The target is FeoA from Candidatus Koribacter versatilis.

Target sequence: MAAKAAARKPGVSLDRVPNHTEIEIVALPNDVEHVKMLGQLGIREEERAHVRAIAPMGGPILLEIGGSAVAIARGVAKRIRVRVV

Starting antibody Fv: VH: QVQLVQSGAEVKETGESLNISCKVSGNSFTRSSISWVRQMPGNGLEWMGRIDPGDSDTNYRPSFQGHVTISADKSTSTAYLQWRSLKASDTAMYYCARAQKLYGPFFLTDIGFEIWGQGTMVTVSS VL: EIVMTQSPLTLPVTPGAPASISCRSSQSLLNSLRLNALDWYLQKPGQSPQLLIYLASIRSSGVPDRFSGSGSGTDFTLKISRVEAEDVGVYYCMQNYNGVDFGQGTRLEIK

Predicted starting complex, target first:
């Protein structure tokens, strides 16, 4: 039943999304450690979020998800795919 | 929409007890940190302490430890600042303020006091 | 306890002119994710404090873009590019890196 897995949906990396933007999480990094950590922060596929701020000089991206504020390191954000809503 | 509504002004005498309240409207009481901030007449702002209503964890500025008690009632979404025995130097405006928590992979901190109550003036005469 | 020192303590400004307020902390407010735990608040006459800037440089919702924050570590600045009459009040910096400490305040006045 995996002969025709759906192609990965297009999206942009989270680090390229402008400030004050509503997004939907499309894909997470492939490694198990990051998926577990992000899930504990509420970051899962199909989850809606708001980009509150982007810290300068390579600093983190601040998201609002489910009423909580979360800081995502820029290197991790580069590997999270999102759709602008 | 979150609002913080404080109890009304108080006129008291030294040695009396007092309990002032801060009611949080909306559905975020247990996900917040509620702080109390004192402003003595003609002076700046002074943080007194905070409570995390979700687990009732409290922290006090050392100068207020033992003089005041901060508590919360989850069933009424209300935080409290309490004195057993007021001093004249307790004459001040008292604000409650809410901070939203910021989570990271290896830390938890507050973002800042985005929402403030209207203040409760407490006047303590000798 | 982190000592927060503001300057100047009183700032008279001509309407339309820029204004700048300095805040220095006795220790670094920068965390391991490069976030500075430094806020700016305005208390207008007779009102509760209101948040202007958090994490040193991020404007709170509804704050006009003439307000900006900058700095890192121990030295921070609030700037108002063009002061308006409604900006009158006392400005406080605040750290929430370890406990909470406010600066002494800067009274902005229109001359």
């Amino acid at each position: 039943m995996a002969a025709k897995a759906a192609a990965r949906k297009p999206g942009v990396s989270l680090d390229r999304v402008p400030n004050h933007t509503e997004i939907e999480i499309v894909a997470l990094p492939n490694d198990v450690e990051h998926v577990k950590m992000l899930g504990q922060l509420g970051i899962r596929e199909e989850e809606r979020a708001h980009v509150r701020a982007i810290a300068p000089m390579g600093g983190p991206i601040l998201l609002e998800i489910g009423g909580s504020a979360v800081a995502i390191a820029r290197g991790v954000a580069k590997r999270i795919r999102v759709r602008v809503v | 929409q979150v609002q913080l509504v404080q109890s009304g002004a108080e006129v008291k005498e030294t040695g009396e007890s007092l309990n002032i309240s801060c009611k949080v409207s909306g559905n975020s009481f247990t996900r917040s940190s509620i702080s109390w901030v004192r402003q003595m007449p003609g002076n700046g702002l002074e943080w007194m302490g905070r409570i995390d209503p979700g687990d009732s964890d409290t922290n006090y500025r050392p100068s207020f430890q033992g003089h005041v008690t901060i508590s919360a009632d989850k069933s009424t979404s209300t935080a409290y600042l309490q004195w057993r025995s007021l001093k004249a130097s307790d004459t001040a405006m008292y604000y409650c303020a809410r901070a939203q928590k910021l989570y990271g992979p290896f830390f938890l901190t507050d973002i800042g006091f985005e929402i403030w109550g209207q203040g409760t003036m407490v006047t303590v005469s000798s | 306890e982190i000592v927060m020192t503001q300057s100047p303590l009183t700032l008279p400004v001509t309407p339309g002119a820029p204004a700048s307020i300095s805040c220095r902390s006795s220790q670094s407010l920068l965390n391991s994710l490069r976030l500075n735990a430094l806020d700016w608040y305005l208390q207008k006459p007779g009102q509760s404090p209101q948040l202007l800037i958090y994490l040193a440089s991020i404007r709170s919702s509804g704050v006009p873009d003439r307000f900006s924050g900058s700095g890192s570590g121990t030295d921070f600045t609030l700037k108002i590019s063009r002061v308006e009459a409604e900006d009158v009040g006392v400005y406080y910096c605040m750290q929430n890196y370890n406990g909470v400490d406010f600066g002494q305040g800067t009274r902005l006045e229109i001359k």

Every structure and binding outcome described here comes from a computer prediction, not from a measurement.

The first candidate is H:L102I/L:S57D, with swaps in CDR-H3 and CDR-L2. (H: and L: mark the heavy and light chains, target residues have no prefix, and numbering is sequential along each chain.) The starting design has no reliable placement on the target, so neither old residue has known partners. In the prediction, the pair seems to hurt binding. The placement remains uncertain, leaving no contacts to explain why, and the starting design stays as the current lead.

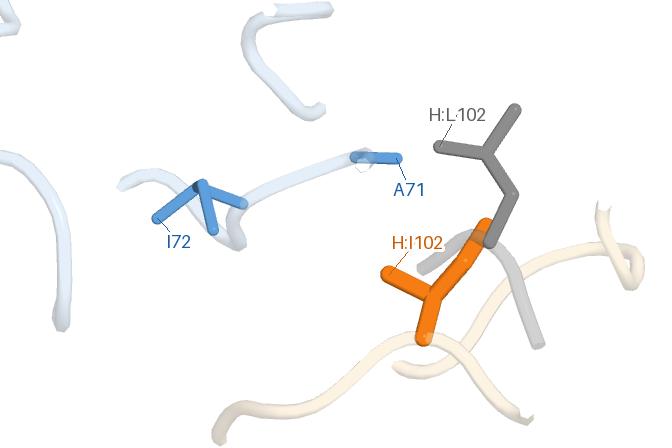
H:L102I near target A71 and I72, with the old binder overlaid on the new pose, the old side chain in gray, the new one in orange and target residues in blue. Here and below, any dashes link polar atoms that lie close in one sampled model; the description keeps to bonds found in a majority of the models.

H:L102Q/L:L33A replaces two leucines of unknown role, one in CDR-H3 and one in CDR-L1. Applied to this binder, the pair is predicted to be detrimental. Both swaps give up hydrophobic surface, but the binder is still not placed reliably, so neither can be singled out.

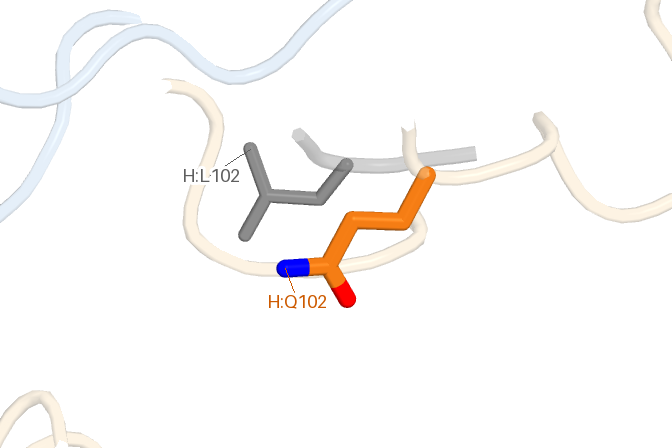
H:L102Q with the old binder overlaid on the new pose and no target residue close enough to draw.

H:I111P changes a CDR-H3 isoleucine whose partners are likewise unknown. The variant's predicted grip on the target loosens. Proline restricts the backbone and removes its amide hydrogen, which may not suit this loop, though there is no trustworthy pose to check that against.

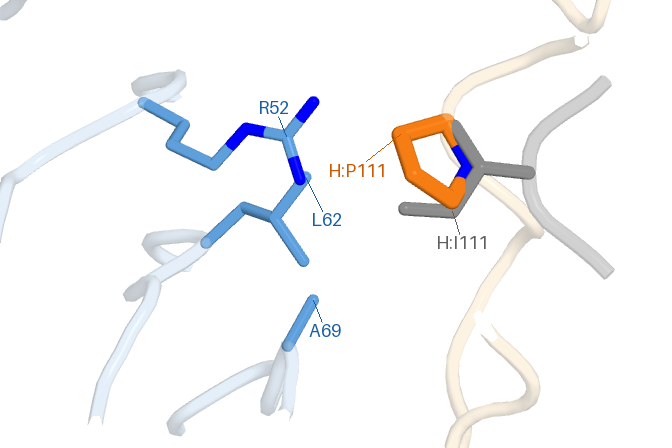
H:I111P with target R52, L62 and A69.

L:L35R puts a positive charge in place of a CDR-L1 leucine, again one with no established contacts. The computed verdict is a loss. The arginine brings no settled pose, so the cause is unclear, and the starting design remains the current lead.

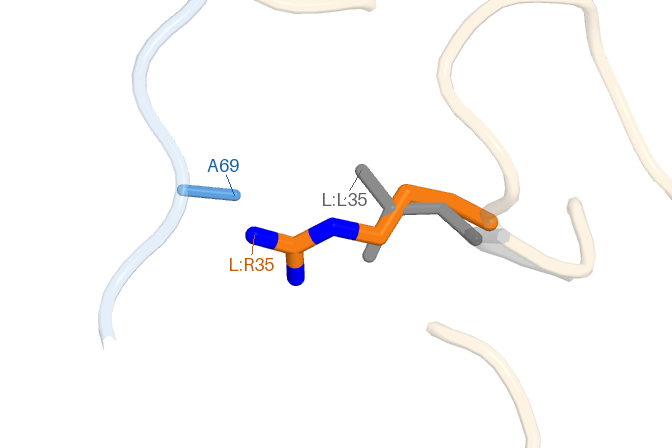
L:L35R near target A69, with the old binder overlaid on the new pose.

H:I111L returns to the CDR-H3 isoleucine and trades it for its isomer. In the model, this swap seems to help binding. The binder now takes a definite position, with H:L111 brushing R52, L62 and A69 on the target's strands. Such light contacts hardly explain the change. Leucine branches farther from the backbone than isoleucine and lacks proline's ring, so it may let the loop adopt a shape that fits. This candidate becomes the current lead.

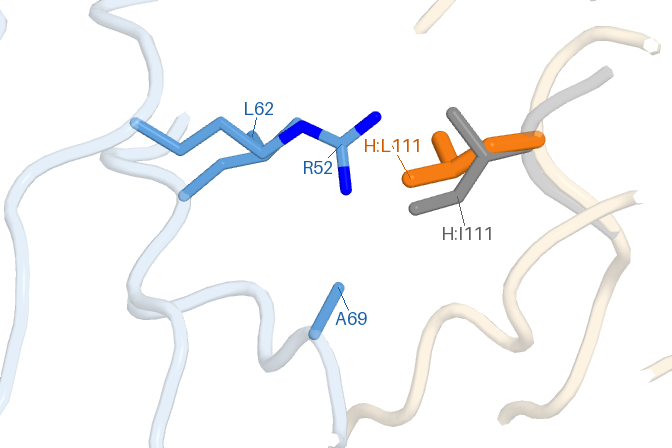
H:I111L with target R52, L62 and A69.

H:Q100L/H:Y103K alters two CDR-H3 residues. H:Q100 hydrogen-bonds to R52, E64 and the backbone of G67, while H:Y103 rests against S68 and forms backbone-to-backbone hydrogen bonds with A69 and A71. Applied to the current lead, the pair is predicted to be neutral for binding.

The leucine loses the glutamine's hydrogen bonds and simply lies against E64. The lysine keeps the contact with S68, adds a hydrogen bond to it and preserves the backbone pairing, while H:L111 settles more firmly on R52. Gains and losses may cancel, and neither swap is kept.

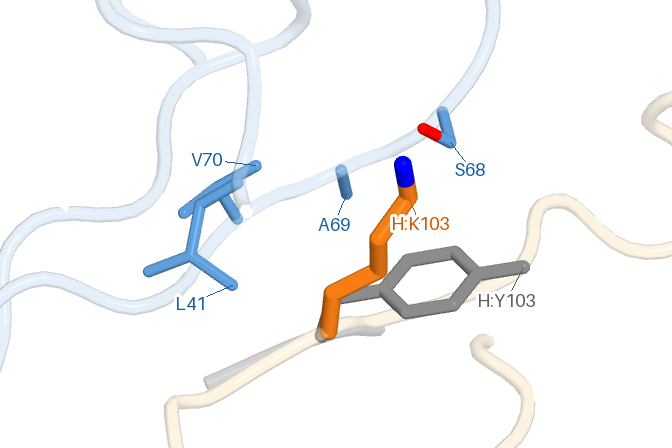
H:Y103K with target L41, S68, A69 and V70.

H:L102M changes a leucine that now sits against L62, A69, V70 and A71, a hydrophobic patch on the target's strands. The modelled grip loosens. Methionine still reaches L62, A69 and A71 but loses V70. Its slender, flexible chain probably fills the patch less well than a compact, branched one, so the leucine stays.

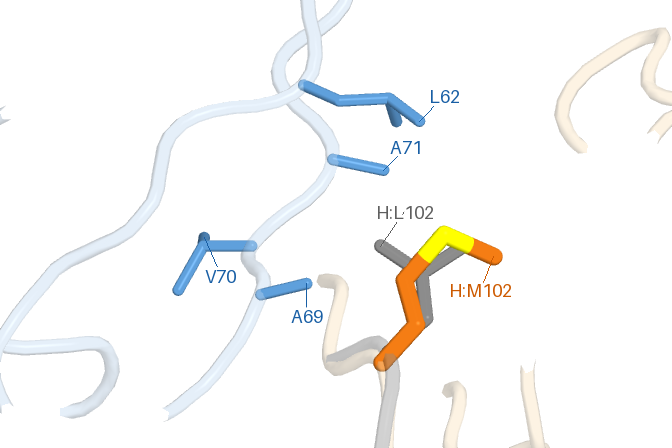
H:L102M with target L62, A69, V70 and A71.

H:R31N shortens a CDR-H1 residue that hydrogen-bonds to S68. The predicted verdict is neutral. The asparagine only grazes G66, and H:L102 loses its contact with L62, yet the design fares about as well. The arginine's hydrogen bond appears dispensable, perhaps because water can take its place. The current lead is unchanged.

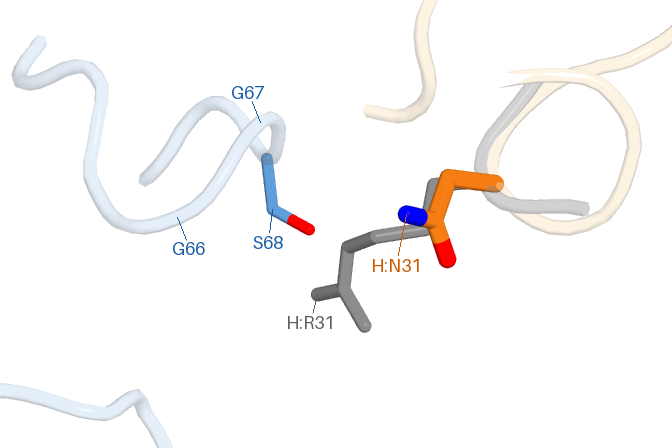
H:R31N with target G66, G67 and S68.

H:L102F puts an aromatic ring in place of the leucine lying on L62, A69, V70 and A71. This swap seems to hurt predicted binding badly, and the binder no longer has a reliable pose. The ring is probably too bulky for a spot right beside the backbone pairing. Together with the methionine result, this suggests that shape matters here and hydrophobicity alone is not enough.

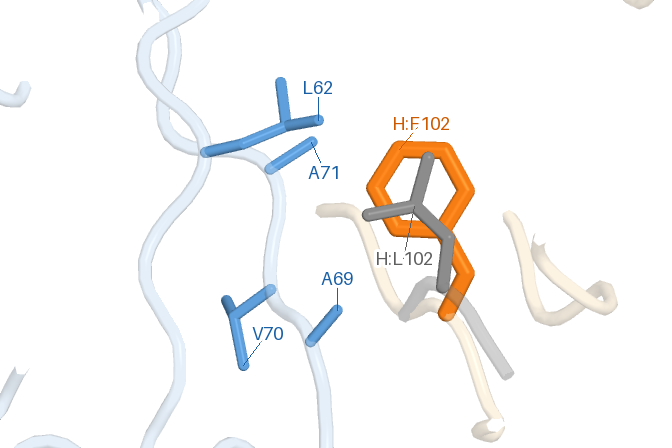
H:L102F with target L62, A69, V70 and A71.

H:G104V adds a side chain to a CDR-H3 glycine that makes faint contact with L41, in a target helix, and A71, on a strand. Applied to the current lead, it is predicted to be strongly detrimental. The model can no longer place the binder with confidence. Valine branches right next to the backbone and likely needs more room than this position offers, so it is discarded.

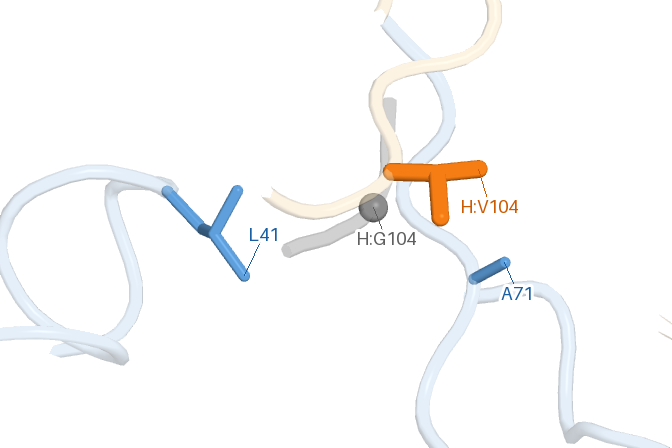
H:G104V with target L41 and A71.

L:S57M lengthens a CDR-L2 serine that just grazes P56 in a target loop. The predicted grip neither tightens nor loosens. Methionine does lie against both P56 and M57, but pinning a flexible side chain to a loop may cost as much as it returns. Extra contact does not always make a better design, and the swap is not kept.

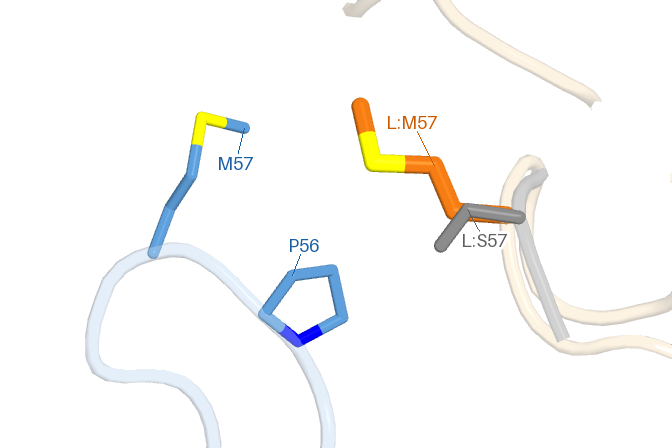
L:S57M with target P56 and M57.

H:Y103M/H:G104A changes two neighbors in CDR-H3. The tyrosine rests on S68 and pairs its backbone with A69 and A71, and the glycine brushes L41 and A71. The computed verdict is a gain.

Methionine gives up the contact with S68 but keeps the backbone pairing, and alanine touches the same residues as glycine, just as lightly. The contacts offer no clear explanation. A methyl group might steady the loop while fitting where valine apparently cannot, or the slimmer residue at H:103 might sit more easily. Neither swap is tested alone, and both pass into the current lead.

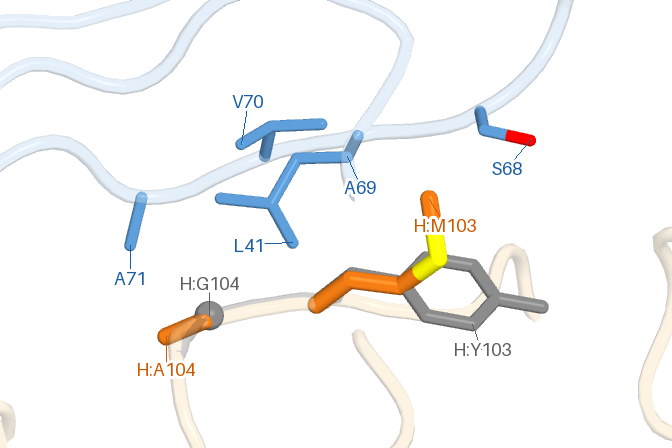
H:Y103M/H:G104A with target L41, S68, A69, V70 and A71.

H:L111F/L:Y54D changes two residues that meet R52. The CDR-H3 leucine touches it and A69 lightly, and the light-chain framework tyrosine hydrogen-bonds to it. In the prediction, the pair seems to hurt binding.

Phenylalanine packs more fully against R52, L62 and A69, but the aspartate barely reaches R52, despite its complementary charge. H:Q100 loses its hydrogen bonds to E64 and the G67 backbone, and H:R31 shifts a hydrogen bond from the backbone of G66 to that of G67. The disturbed polar network probably outweighs the added packing, though either swap could be responsible. Both are dropped.

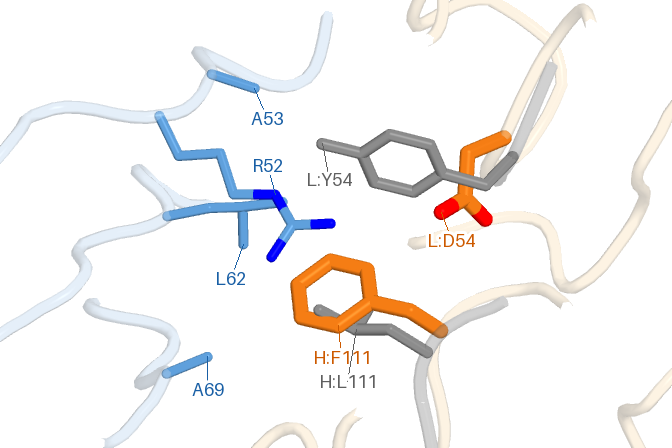
H:L111F/L:Y54D with target R52, A53, L62 and A69.

H:D55N removes a negative charge from a CDR-H2 residue that has no lasting contact with the target. Applied to this binder, it is predicted to be beneficial. The asparagine makes no lasting contact either, so any effect is presumably indirect, perhaps through longer-range electrostatics or the shape of the loop. The swap joins the current lead.

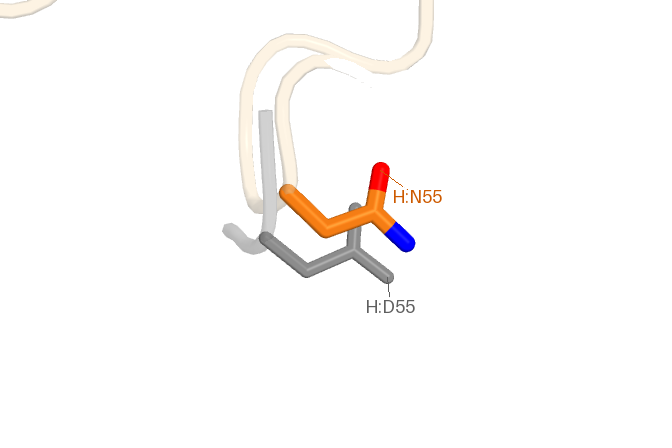
H:D55N, with no target residue close enough to draw.

H:P105A replaces a CDR-H3 proline that lies against M37 and L41 on the target's helix. The variant's computed grip loosens. Alanine keeps M37 but loses L41. The proline ring likely supplies both hydrophobic surface and a stiff backbone that holds it against the helix, so it is retained.

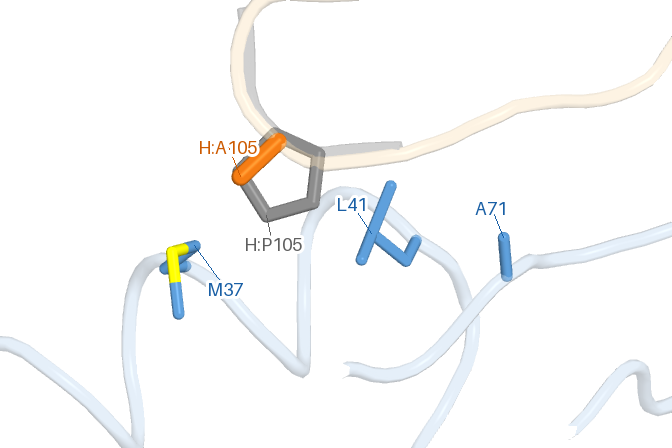
H:P105A with target M37, L41 and A71.

H:M103R changes the methionine introduced earlier, which in the current lead leans on L41 while pairing its backbone with A69 and A71. The predicted verdict is a gain.

Arginine preserves all of this and adds a hydrogen bond to the backbone of Q40. Its long aliphatic stem can do methionine's job against L41 while its charged tip reaches a backbone carbonyl of the helix, a plausible source of the improvement. The earlier lysine was also positive, but it bonded to S68 and came with a second swap, so it says little about charge alone. The arginine is carried forward.

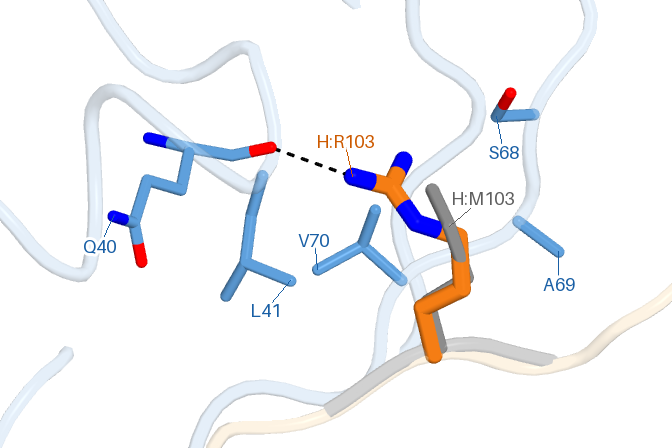
H:M103R with target Q40, L41, S68, A69 and V70.

H:F106G strips the side chain from a CDR-H3 phenylalanine that only skims M37. In the model, this seems not to matter for binding. Glycine has no persistent contact with the target, which suggests that the ring contributes little despite its size. The current lead keeps its phenylalanine.

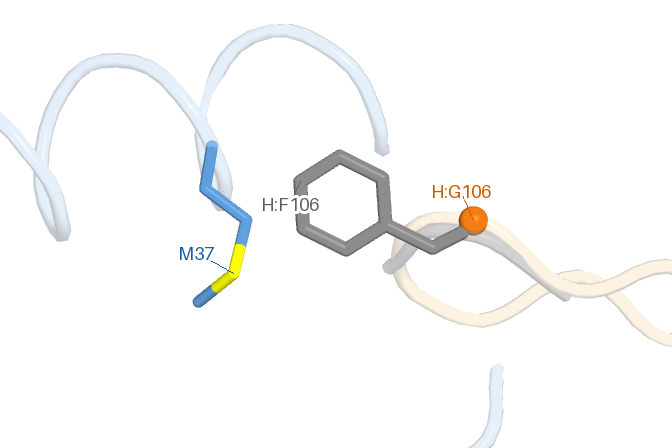
H:F106G with target M37.

The best design overall is the lead carrying H:D55N/H:Y103R/H:G104A/H:I111L. It is predicted to bind far better than the starting design, and its interface is modelled with confidence.

Final sequence: VH: QVQLVQSGAEVKETGESLNISCKVSGNSFTRSSISWVRQMPGNGLEWMGRIDPGNSDTNYRPSFQGHVTISADKSTSTAYLQWRSLKASDTAMYYCARAQKLRAPFFLTDLGFEIWGQGTMVTVSS VL: EIVMTQSPLTLPVTPGAPASISCRSSQSLLNSLRLNALDWYLQKPGQSPQLLIYLASIRSSGVPDRFSGSGSGTDFTLKISRVEAEDVGVYYCMQNYNGVDFGQGTRLEIK

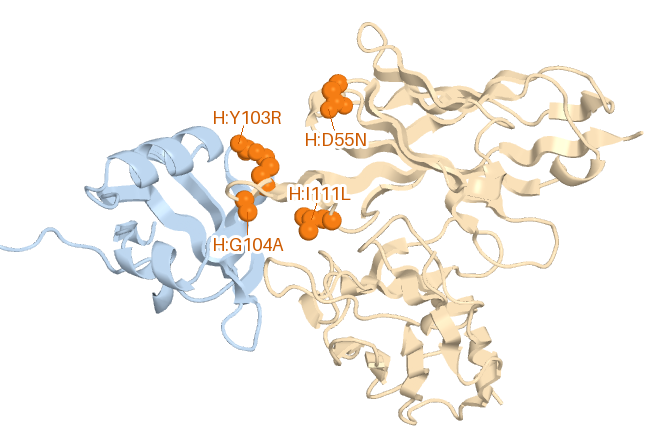
The whole final complex, with the target in pale blue, the binder in pale orange and the side chains that differ from the start as orange spheres.

For this target, the predictions favor a CDR-H3 that pairs its backbone with the strand at A69 and A71 and covers the hydrophobic surfaces on either side. Leucine at H:102 suits the patch of L62, A69, V70 and A71. H:103 keeps its backbone pairing with every side chain tried, and does best as an arginine that lies on L41 and reaches the Q40 backbone. A small residue is preferred at H:104, and proline at H:105 covers M37 and L41. Leucine at H:111 touches the target only lightly, yet it is the swap that first yields a settled pose.

The polar side of the modelled interface centers on R52, which forms a salt bridge with H:E114 and hydrogen bonds with L:Y54 and H:Q100. That glutamine also bonds to E64 and the G67 backbone, although a paired swap replaces it without net loss. The light chain adds hydrophobic support, with L:L35 on P60 and L:I58 on A53. Away from the contacts, asparagine is favored over aspartate at H:55.

The predictions argue most strongly against an aromatic ring at H:102 and valine at H:104. They also disfavor methionine at H:102, alanine at H:105, proline at H:111 and trading the hydrogen bonds around R52 for extra packing. The swaps tried at H:31, H:106 and L:57 make little predicted difference, so a close fit in the middle of CDR-H3 appears to count for more than added contact at the edges.